Researcher: The target is 2'-N-acetylparomamine deacetylase from Photorhabdus, and the binder is a nanobody.

Target sequence: MHLFLSPHLDDAALSAGGLIHKLVSENQQVVVLTFFTEYDENLTSHYLRSESNDNMNSFIKLYSKRANEDIAFCNKLSAIPIHGKILDCIYRIDQYGEPMYNNSAGIYSGLAHKSDYASDMAQDLIDKILLNYQPDYIYAPLGIGRHVDHIIINNLVHNIKGSHKLKILLYEDFPYVLGEYPIVNPDSLENALLRNNKFDMRAILVDIDLKEKMQNILFYDSQLEPLFGNESNLLISLEKYHRSINEIKVQERFWLIQ

Starting nanobody: QVQLQESGGGLVQAGGSLRLSCAASGSKYIPDYMGWYRQAPGKEREQVAGINILGKTNYADSVKGRFTISRDNDTVYLQMNSLKPEDTAVYYCAAIFYFGGFGPLKLTYWGQGTQVTVSS

Computed backbone of the complex, before any changes:
């Protein structure tokens, strides 16, 4: 049984959608656990709405669609979706009613706010899931891009206590791994590997079907324009990334913790 | 609601200086970018200067060396020196937020504008 830890509703498909397709085609059980699936309409309405910005209304409605997109992706592949119901970082507030992450520099800082309760909520959630599913493989984000929610999920790896049979792999956060994202503070694979140097890790390459990976990403229709603009740009980004791994074969790369 | 309030416009003689300011209010969130745009009568709105949350700036060629943009969190300033009659326009403040994603998604907010008039 293979457990994929996804910070947001799209990350597992974006980063490991090729491997997920392959595992299901080989009759392996796949569970996709997405942690940060919740939003706060009240915070959005009070602090982000403006008469001059029609995009905010579209932005609010995107959150209501994303859960259904993840379910549709998982259902097509006969994978099991689990939604963690934890607030996305932009909606988490401190004890004084102030957003913990009120700008992109903070969101992509790689540093969780000292008062961020999401770390304990994520730990409680994964502990419950591990009791119920007892996976043979866990896939977690490497944390490329320094998004605070990706870092929180990466940090859970330190607390996972399994038998020597349990394998933990880190996936390369797409599209952050392209080295152009986030726009405010771009990150790189090399820097993310350095941040994970406390682990002894080995690269694992998996041959994948790029067409199937792209079709899996397209289930997240609401995310296409915000992330890539259109399907042509998505394909260009996928080809750029996968060519950087291998010029001939289309592969996904994972980092096995030893 | 997010609102942008410009101040500091007015009438000035050619060669003079003005300092514009603009504050984003009604939000607990700090804009990732703030900028100044201008529109002369019968012309399209054009970018004058911008600054991101890390302090990186950009300028239109027509104002390089004469205008300086600066920022303090949710407030942006435009120091305009060596003003010319062709700088006469309504100047608009803009704030941009990149919530929920990458560069293609942005939420842009506009002020109501402040008049700058440069007499010869």
């Amino acid at each position: 049984m293979h457990l994929f830890l996804s910070p947001h509703l799209d990350d597992a498909a974006l980063s490991a959608g090729g491997l997920i397709h392959k595992l299901v085609s080989e009759n392996q059980q796949v569970v996709v656990l997405t942690f940060f699936t919740e939003y706060d309409e009240n915070l959005t309405s009070h602090y982000l709405r403006s008469e001059s910005n029609d995009n905010m209304n579209s932005f609010i409605k995107l959150y209501s669609k994303r859960a259904n997109e993840d379910i549709a992706f998982c259902n097509k592949l006969s994978a099991i979706p689990i939604h963690g119901k934890i607030l996305d970082c932009i909606y988490r507030i401190d004890q004084y009613g102030e957003p913990m992450y009120n700008n992109s520099a903070g969101i992509y800082s790689g540093l969780a706010h000292k008062s961020d309760y999401a770390s304990d909520m994520a730990q409680d959630l994964i502990d419950k899931i591990l009791l119920n599913y007892q996976p043979d493989y866990i896939y977690a984000p490497l944390g490329i891009g320094r998004h605070v929610d990706h870092i929180i999920i990466n940090n859970l790896v330190h607390n996972i206590k399994g038998s020597h049979k349990l394998k933990i792999l880190l996936y390369e956060d797409f599209p952050y791994v392209l080295g152009e994202y986030p726009i405010v503070n771009p990150d790189s694979l090399e820097n993310a590997l350095l941040r994970n140097n406390k682990f002894d890790m080995r690269a694992i390459l998996v041959d994948i079907d790029l067409k199937e990976k792209m079709q899996n990403i397209l289930f997240y229709d609401s995310q296409l324009e915000p992330l890539f603009g259109n399907e042509s740009n998505l394909l260009i980004s996928l080809e750029k990334y996968h060519r950087s791994i291998n010029e001939i074969k289309v592969q996904e790369r994972f980092w096995l913790i030893q | 609601q997010v609102q942008l309030q410009e101040s500091g416009g007015g009438l000035v003689q050619a060669g003079g200086s003005l300092r514009l300011s603009c504050a984003a209010s009604g939000s607990k969130y700090i804009p990732d970018y703030m900028g100044w745009y201008r529109q002369a009568p019968g012309k399209e709105r054009e970018q004058v200067a911008g600054i991101n949350i890390l302090g990186k700036t950009n300028y239109a060629d027509s104002v390089k060396g004469r205008f300086t943009i600066s920022r303090d969190n949710d407030t942006v300033y435009l120091q305009m020196n060596s003003l010319k009659p062709e700088d006469t326009a309504v100047y608009y403040c803009a704030a941009i937020f990149y919530f929920g994603g990458f560069g293609p998604l942005k939420l842009t907010y506009w002020g109501q504008g402040t008049q700058v008039t440069v007499s010869s």

Where is the site?

Modeller: It spans several helices and loops. The binder's CDR1 lies against target Tyr47 and the stretch from Gly97 to Ser104, while CDR3 reaches target Leu48, Phe59, Tyr176 and Pro226. Numbering is sequential along each chain, with no antibody scheme. All structures and outcomes here are computed predictions, and nothing has been measured.

Researcher: With that nanobody as the template, would its leucine 107 to arginine variant bind the target better or worse?

Modeller: Neither; the prediction is about the same. Leu107 rests against target Asn53 and Asn55, whereas arginine hydrogen-bonds to Asn55. The pose shifts, with gains and losses elsewhere that may cancel. The template stays.

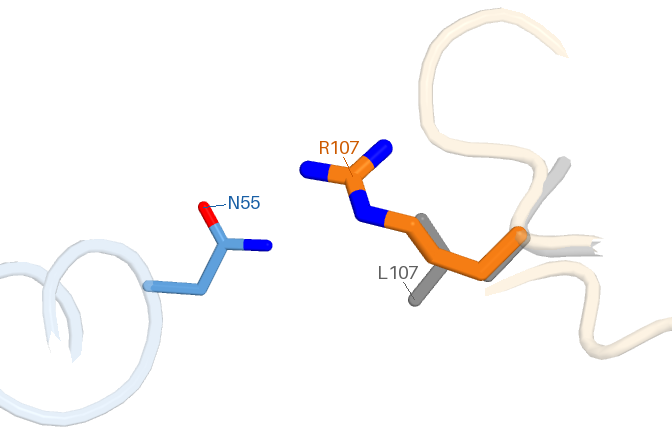
Leucine 107 to arginine near target Asn55, with the old binder overlaid on the new pose, the old side chain gray, the new orange and target residues blue. Dashes in these pictures mark polar contacts in a single prediction; only those that persist from model to model count as bonds in the text.

Researcher: What happens with glycine 26 to lysine, serine 27 to glycine and isoleucine 30 to leucine?

Modeller: Predicted binding deteriorates sharply. In the template, Gly26 grazes target His46 and Tyr47, Ser27 hydrogen-bonds to Tyr47's backbone, and Ile30 lies against target Asn102, their backbones bonded. The variant cannot be placed reliably, and no single mutation can be blamed.

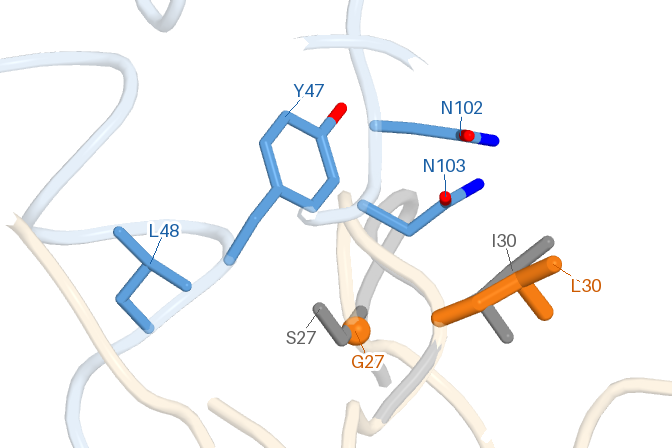
Isoleucine 30 to leucine and serine 27 to glycine, overlaid on the template's pose near target Tyr47 and Asn102.

Researcher: True or false: proline 104 to tryptophan, threonine 108 to histidine and tyrosine 109 to isoleucine would boost affinity.

Modeller: True, predicted affinity rises, and this variant becomes the template. Proline meets only target Pro226. Tryptophan also reaches Leu227, Phe228, Gly229 and Asn233, and hydrogen-bonds to Leu227's backbone. Binder His108 makes no lasting contact, and Ile109 gives up tyrosine's bond to the backbone of target Leu48. A broad ring covering a largely nonpolar patch plausibly explains the gain, though the mutations are not separated.

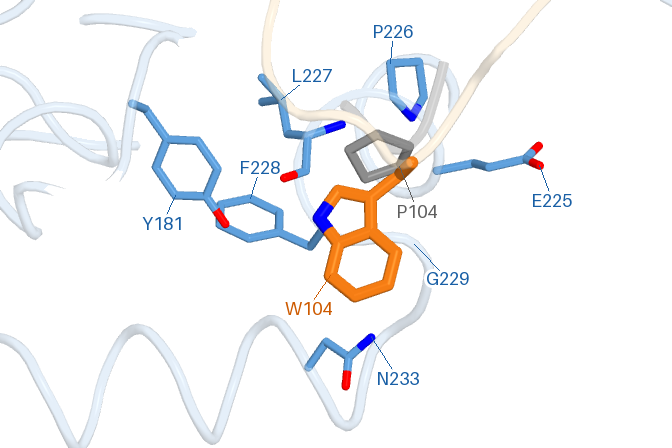
Proline 104 to tryptophan beside target Pro226, Leu227, Phe228 and Asn233.

Researcher: Does binding get worse or better with tyrosine 29 to phenylalanine, phenylalanine 99 to leucine and tryptophan 104 to glycine?

Modeller: Far worse, by the prediction. Binder Phe29 keeps the ring contacts but lacks the hydroxyl that bonds to target Ile90's backbone. Leu99 trades target Met56 and Phe59 for Leu48 and Ile90, and Gly104 merely brushes target Pro226. Uncovering that patch may be costly, but the other mutations could contribute.

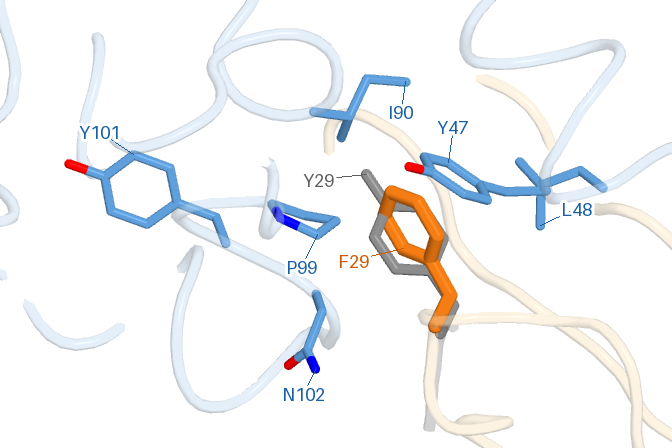
Tyrosine 29 to phenylalanine among target Tyr47, Leu48, Ile90 and Asn102.

Researcher: Would a variant with isoleucine 53 to methionine, phenylalanine 99 to methionine and glycine 103 to isoleucine bind better or worse?

Modeller: Much worse than the template, as modelled. Binder Ile53 normally contacts target Ala105, Phe99 meets target Met56 and Phe59, and Gly103 skims target Ile183. Flexible methionines might fit less snugly, or isoleucine might crowd the loop, but there is no dependable pose to confirm either.

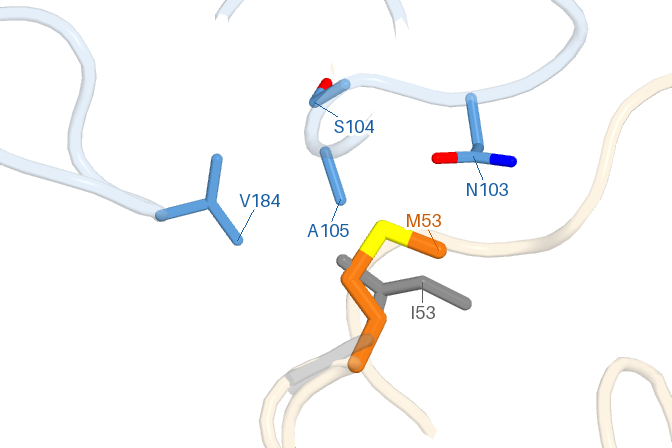
Isoleucine 53 to methionine near target Asn103, Ala105 and Val184.

Researcher: What happens with lysine 28 to glutamate, tyrosine 29 to glutamate and leucine 54 to isoleucine?

Modeller: Binding is expected to deteriorate greatly, with no trustworthy placement. The template's Lys28 forms a salt bridge with target Glu98, its Tyr29 nestles among target Tyr47, Leu48 and Pro99, and its Leu54 touches target Val184 and Asn185. Adding negative charges near Glu98 while removing a ring is a plausible cause.

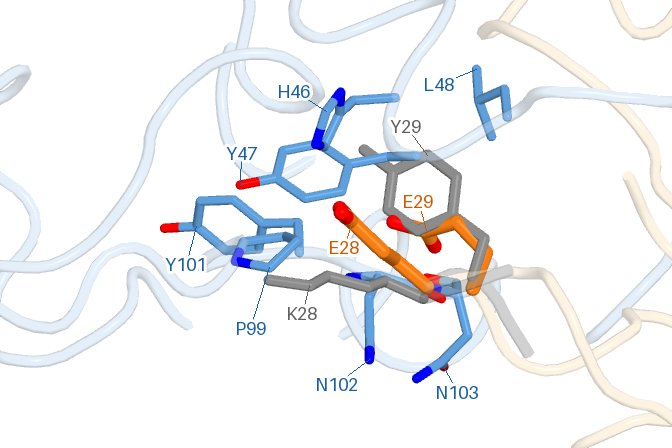
Lysine 28 and tyrosine 29 to glutamate, overlaid on the template's pose near target Tyr47, Pro99 and Asn102.

Researcher: True or false: lysine 28 to isoleucine, tyrosine 29 to phenylalanine and isoleucine 109 to tyrosine would raise affinity.

Modeller: False; predicted affinity stays level, and the template stands. Binder Ile28 loses the salt bridge but lies against target His46 and Tyr47. Phe29 still meets target Tyr47 and Asn102, and Tyr109 hardly reaches target Asn53. Neither the salt bridge nor Tyr29's hydroxyl seems essential in this combination.

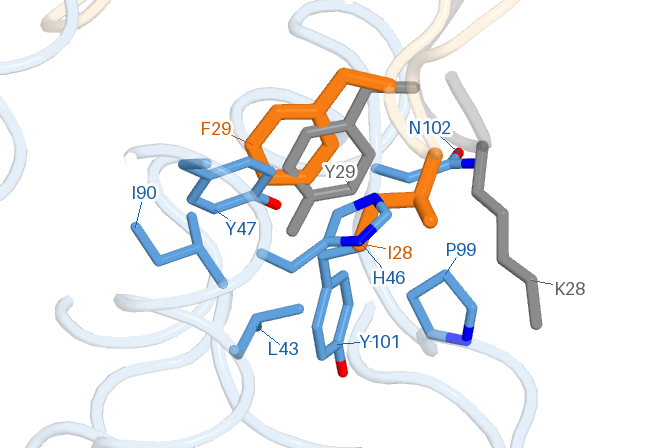
Lysine 28 to isoleucine and tyrosine 29 to phenylalanine near target His46, Tyr47 and Asn102.

Researcher: Is binding worse or better with leucine 105 to isoleucine?

Modeller: Most likely neither, the prediction says. Both side chains sit against target Phe59 and Pro226, and isoleucine adds Glu225. Similar nonpolar bulk apparently serves equally well. The template keeps leucine.

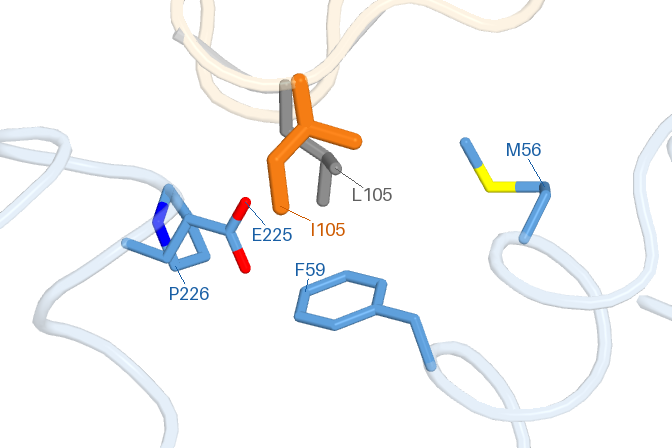
Leucine 105 to isoleucine beside target Phe59, Glu225 and Pro226.

Researcher: Would the glycine 101 to valine variant bind better or worse?

Modeller: Worse, as computed. Glycine's backbone hydrogen-bonds to that of target Ile183. Valine instead contacts target Pro175, Tyr176, Tyr181 and Leu227, while binder Phe102 loses Tyr176 and binder Gly100 loses its bond to target Tyr108. The added side chain seems to compete with its neighbours.

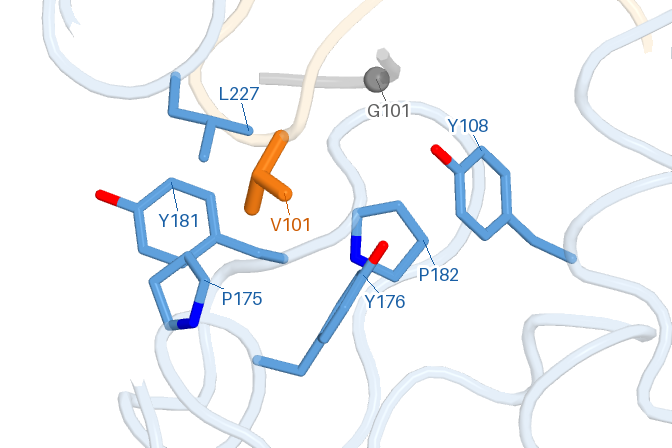
Glycine 101 to valine among target Pro175, Tyr176, Tyr181 and Leu227.

Researcher: What happens when the binder carries aspartate 32 to glycine?

Modeller: Predicted binding falls steeply, and no convincing complex emerges. Asp32 hydrogen-bonds to target Ser104 through a side chain that glycine lacks. This mutation stands alone, so the position matters, probably through that bond, though glycine may also loosen CDR1.

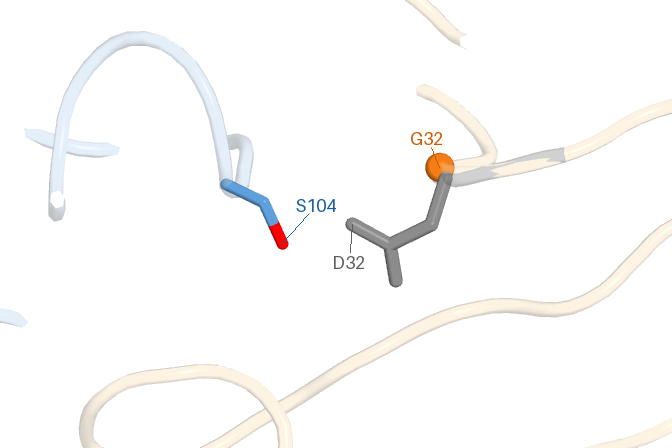
Aspartate 32 to glycine, overlaid on the template's pose beside target Ser104.

Researcher: True or false: glycine 101 to tryptophan would boost affinity.

Modeller: False; modelled affinity goes down. The ring reaches target Tyr176 and Leu227, but the backbone bond to Ile183 disappears, as with valine. Both results suggest that this loop fits best with no side chain here.

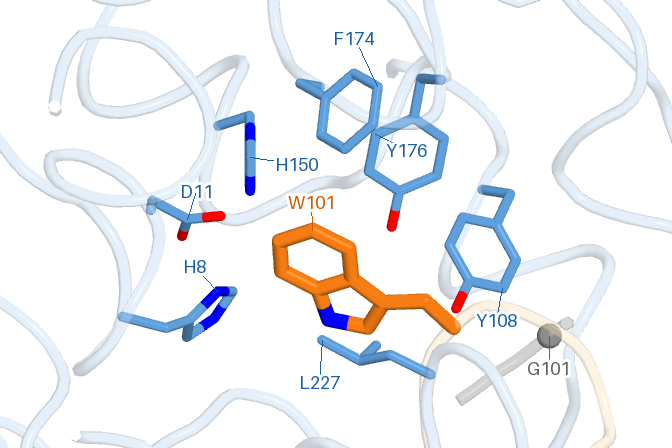
Glycine 101 to tryptophan near target Tyr108, Tyr176 and Leu227.

Researcher: Does binding get worse or better with leucine 107 to asparagine?

Modeller: Better, according to the prediction, and this variant becomes the template. Leucine only brushes target Ser50, Ser52 and Met56, whereas Asn107 hydrogen-bonds through its own backbone to target Asn53. Binder Gln1, Val2 and Ile30 also gain contacts with target His46, Leu48 and Asn102, respectively. A small polar residue may settle more easily beside this polar loop.

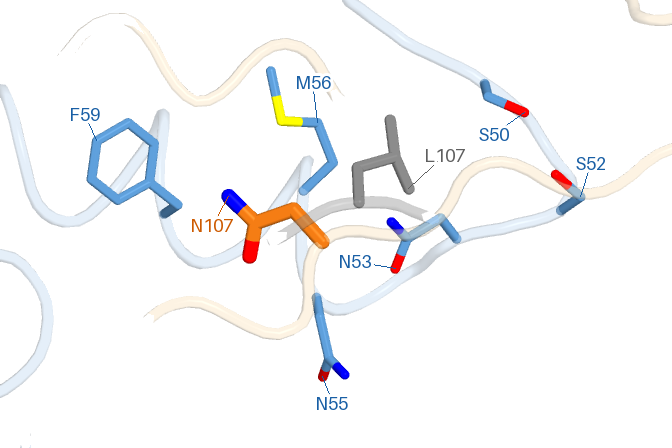
Leucine 107 to asparagine near target Ser50, Ser52, Asn53 and Met56.

Researcher: Would a variant with only isoleucine 109 to tyrosine bind better or worse?

Modeller: Neither; predicted binding is about the same. Isoleucine leans on target Ser50, while tyrosine hydrogen-bonds to target Arg49's backbone. The pose shifts, and new CDR3 contacts may offset those lost by binder Gln1 and Val2. The template keeps isoleucine.

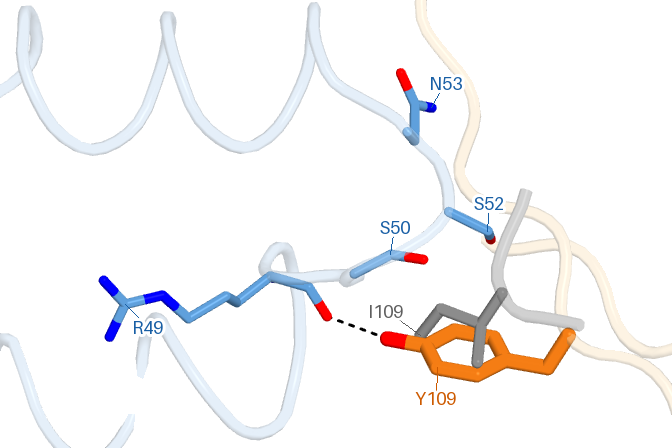
Isoleucine 109 to tyrosine beside target Arg49 and Ser50.

Researcher: What happens with isoleucine 30 to leucine, glycine 103 to leucine and isoleucine 109 to phenylalanine?

Modeller: Computed binding deteriorates badly. The template's Ile30 contacts target Asn102, its Gly103 skirts target Ile183, and its Ile109 meets target Ser50. The variant's placement is too uncertain for contacts to explain the loss.

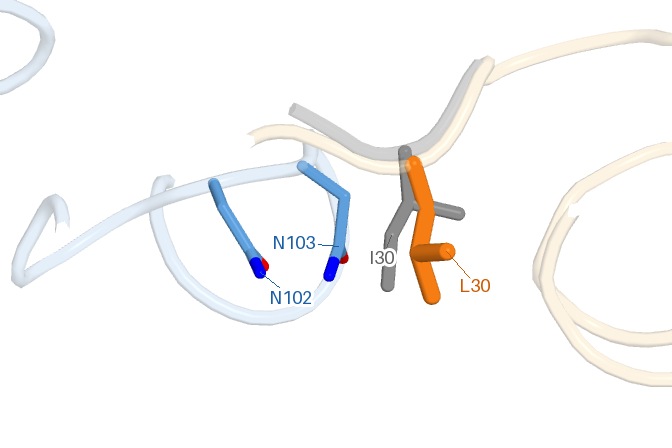
Isoleucine 30 to leucine, overlaid on the template's pose near target Asn102 and Asn103.

Researcher: Which design is best overall?

Modeller: The one carrying proline 104 to tryptophan, leucine 107 to asparagine, threonine 108 to histidine and tyrosine 109 to isoleucine. It is predicted to bind far better than the start, with moderate confidence in its interface.

Final sequence: QVQLQESGGGLVQAGGSLRLSCAASGSKYIPDYMGWYRQAPGKEREQVAGINILGKTNYADSVKGRFTISRDNDTVYLQMNSLKPEDTAVYYCAAIFYFGGFGWLKNHIWGQGTQVTVSS

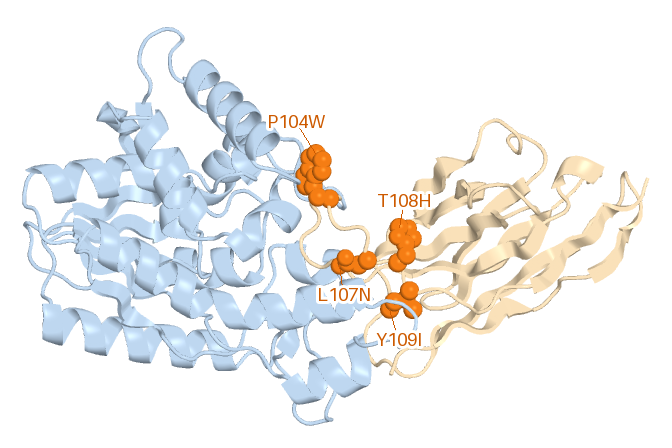
The whole final complex, with the target pale blue, the binder pale orange and side chains that differ from the start as orange spheres.

Researcher: What does this target want from a binder?

Modeller: In CDR1, the predictions favor Asp32 bonding to target Ser104, an aromatic ring at 29 against target Tyr47, and probably Ile30 beside target Asn102. In CDR3, they favor glycine at 101, leucine or isoleucine at 105 against target Phe59, and small, polar asparagine at 107. Tryptophan at 104 appears to suit the patch around target Leu227, although its effect is never isolated. Binder Phe99 and Phe102 supply further nonpolar contact, around target Leu48 and Tyr176 respectively.

The predictions argue against removing the side chain at binder position 32 or adding bulk at 101. Glutamates at 28 and 29, leucine at 30, replacements for Phe99 and large residues at 103 also look risky, though each appears only alongside other mutations.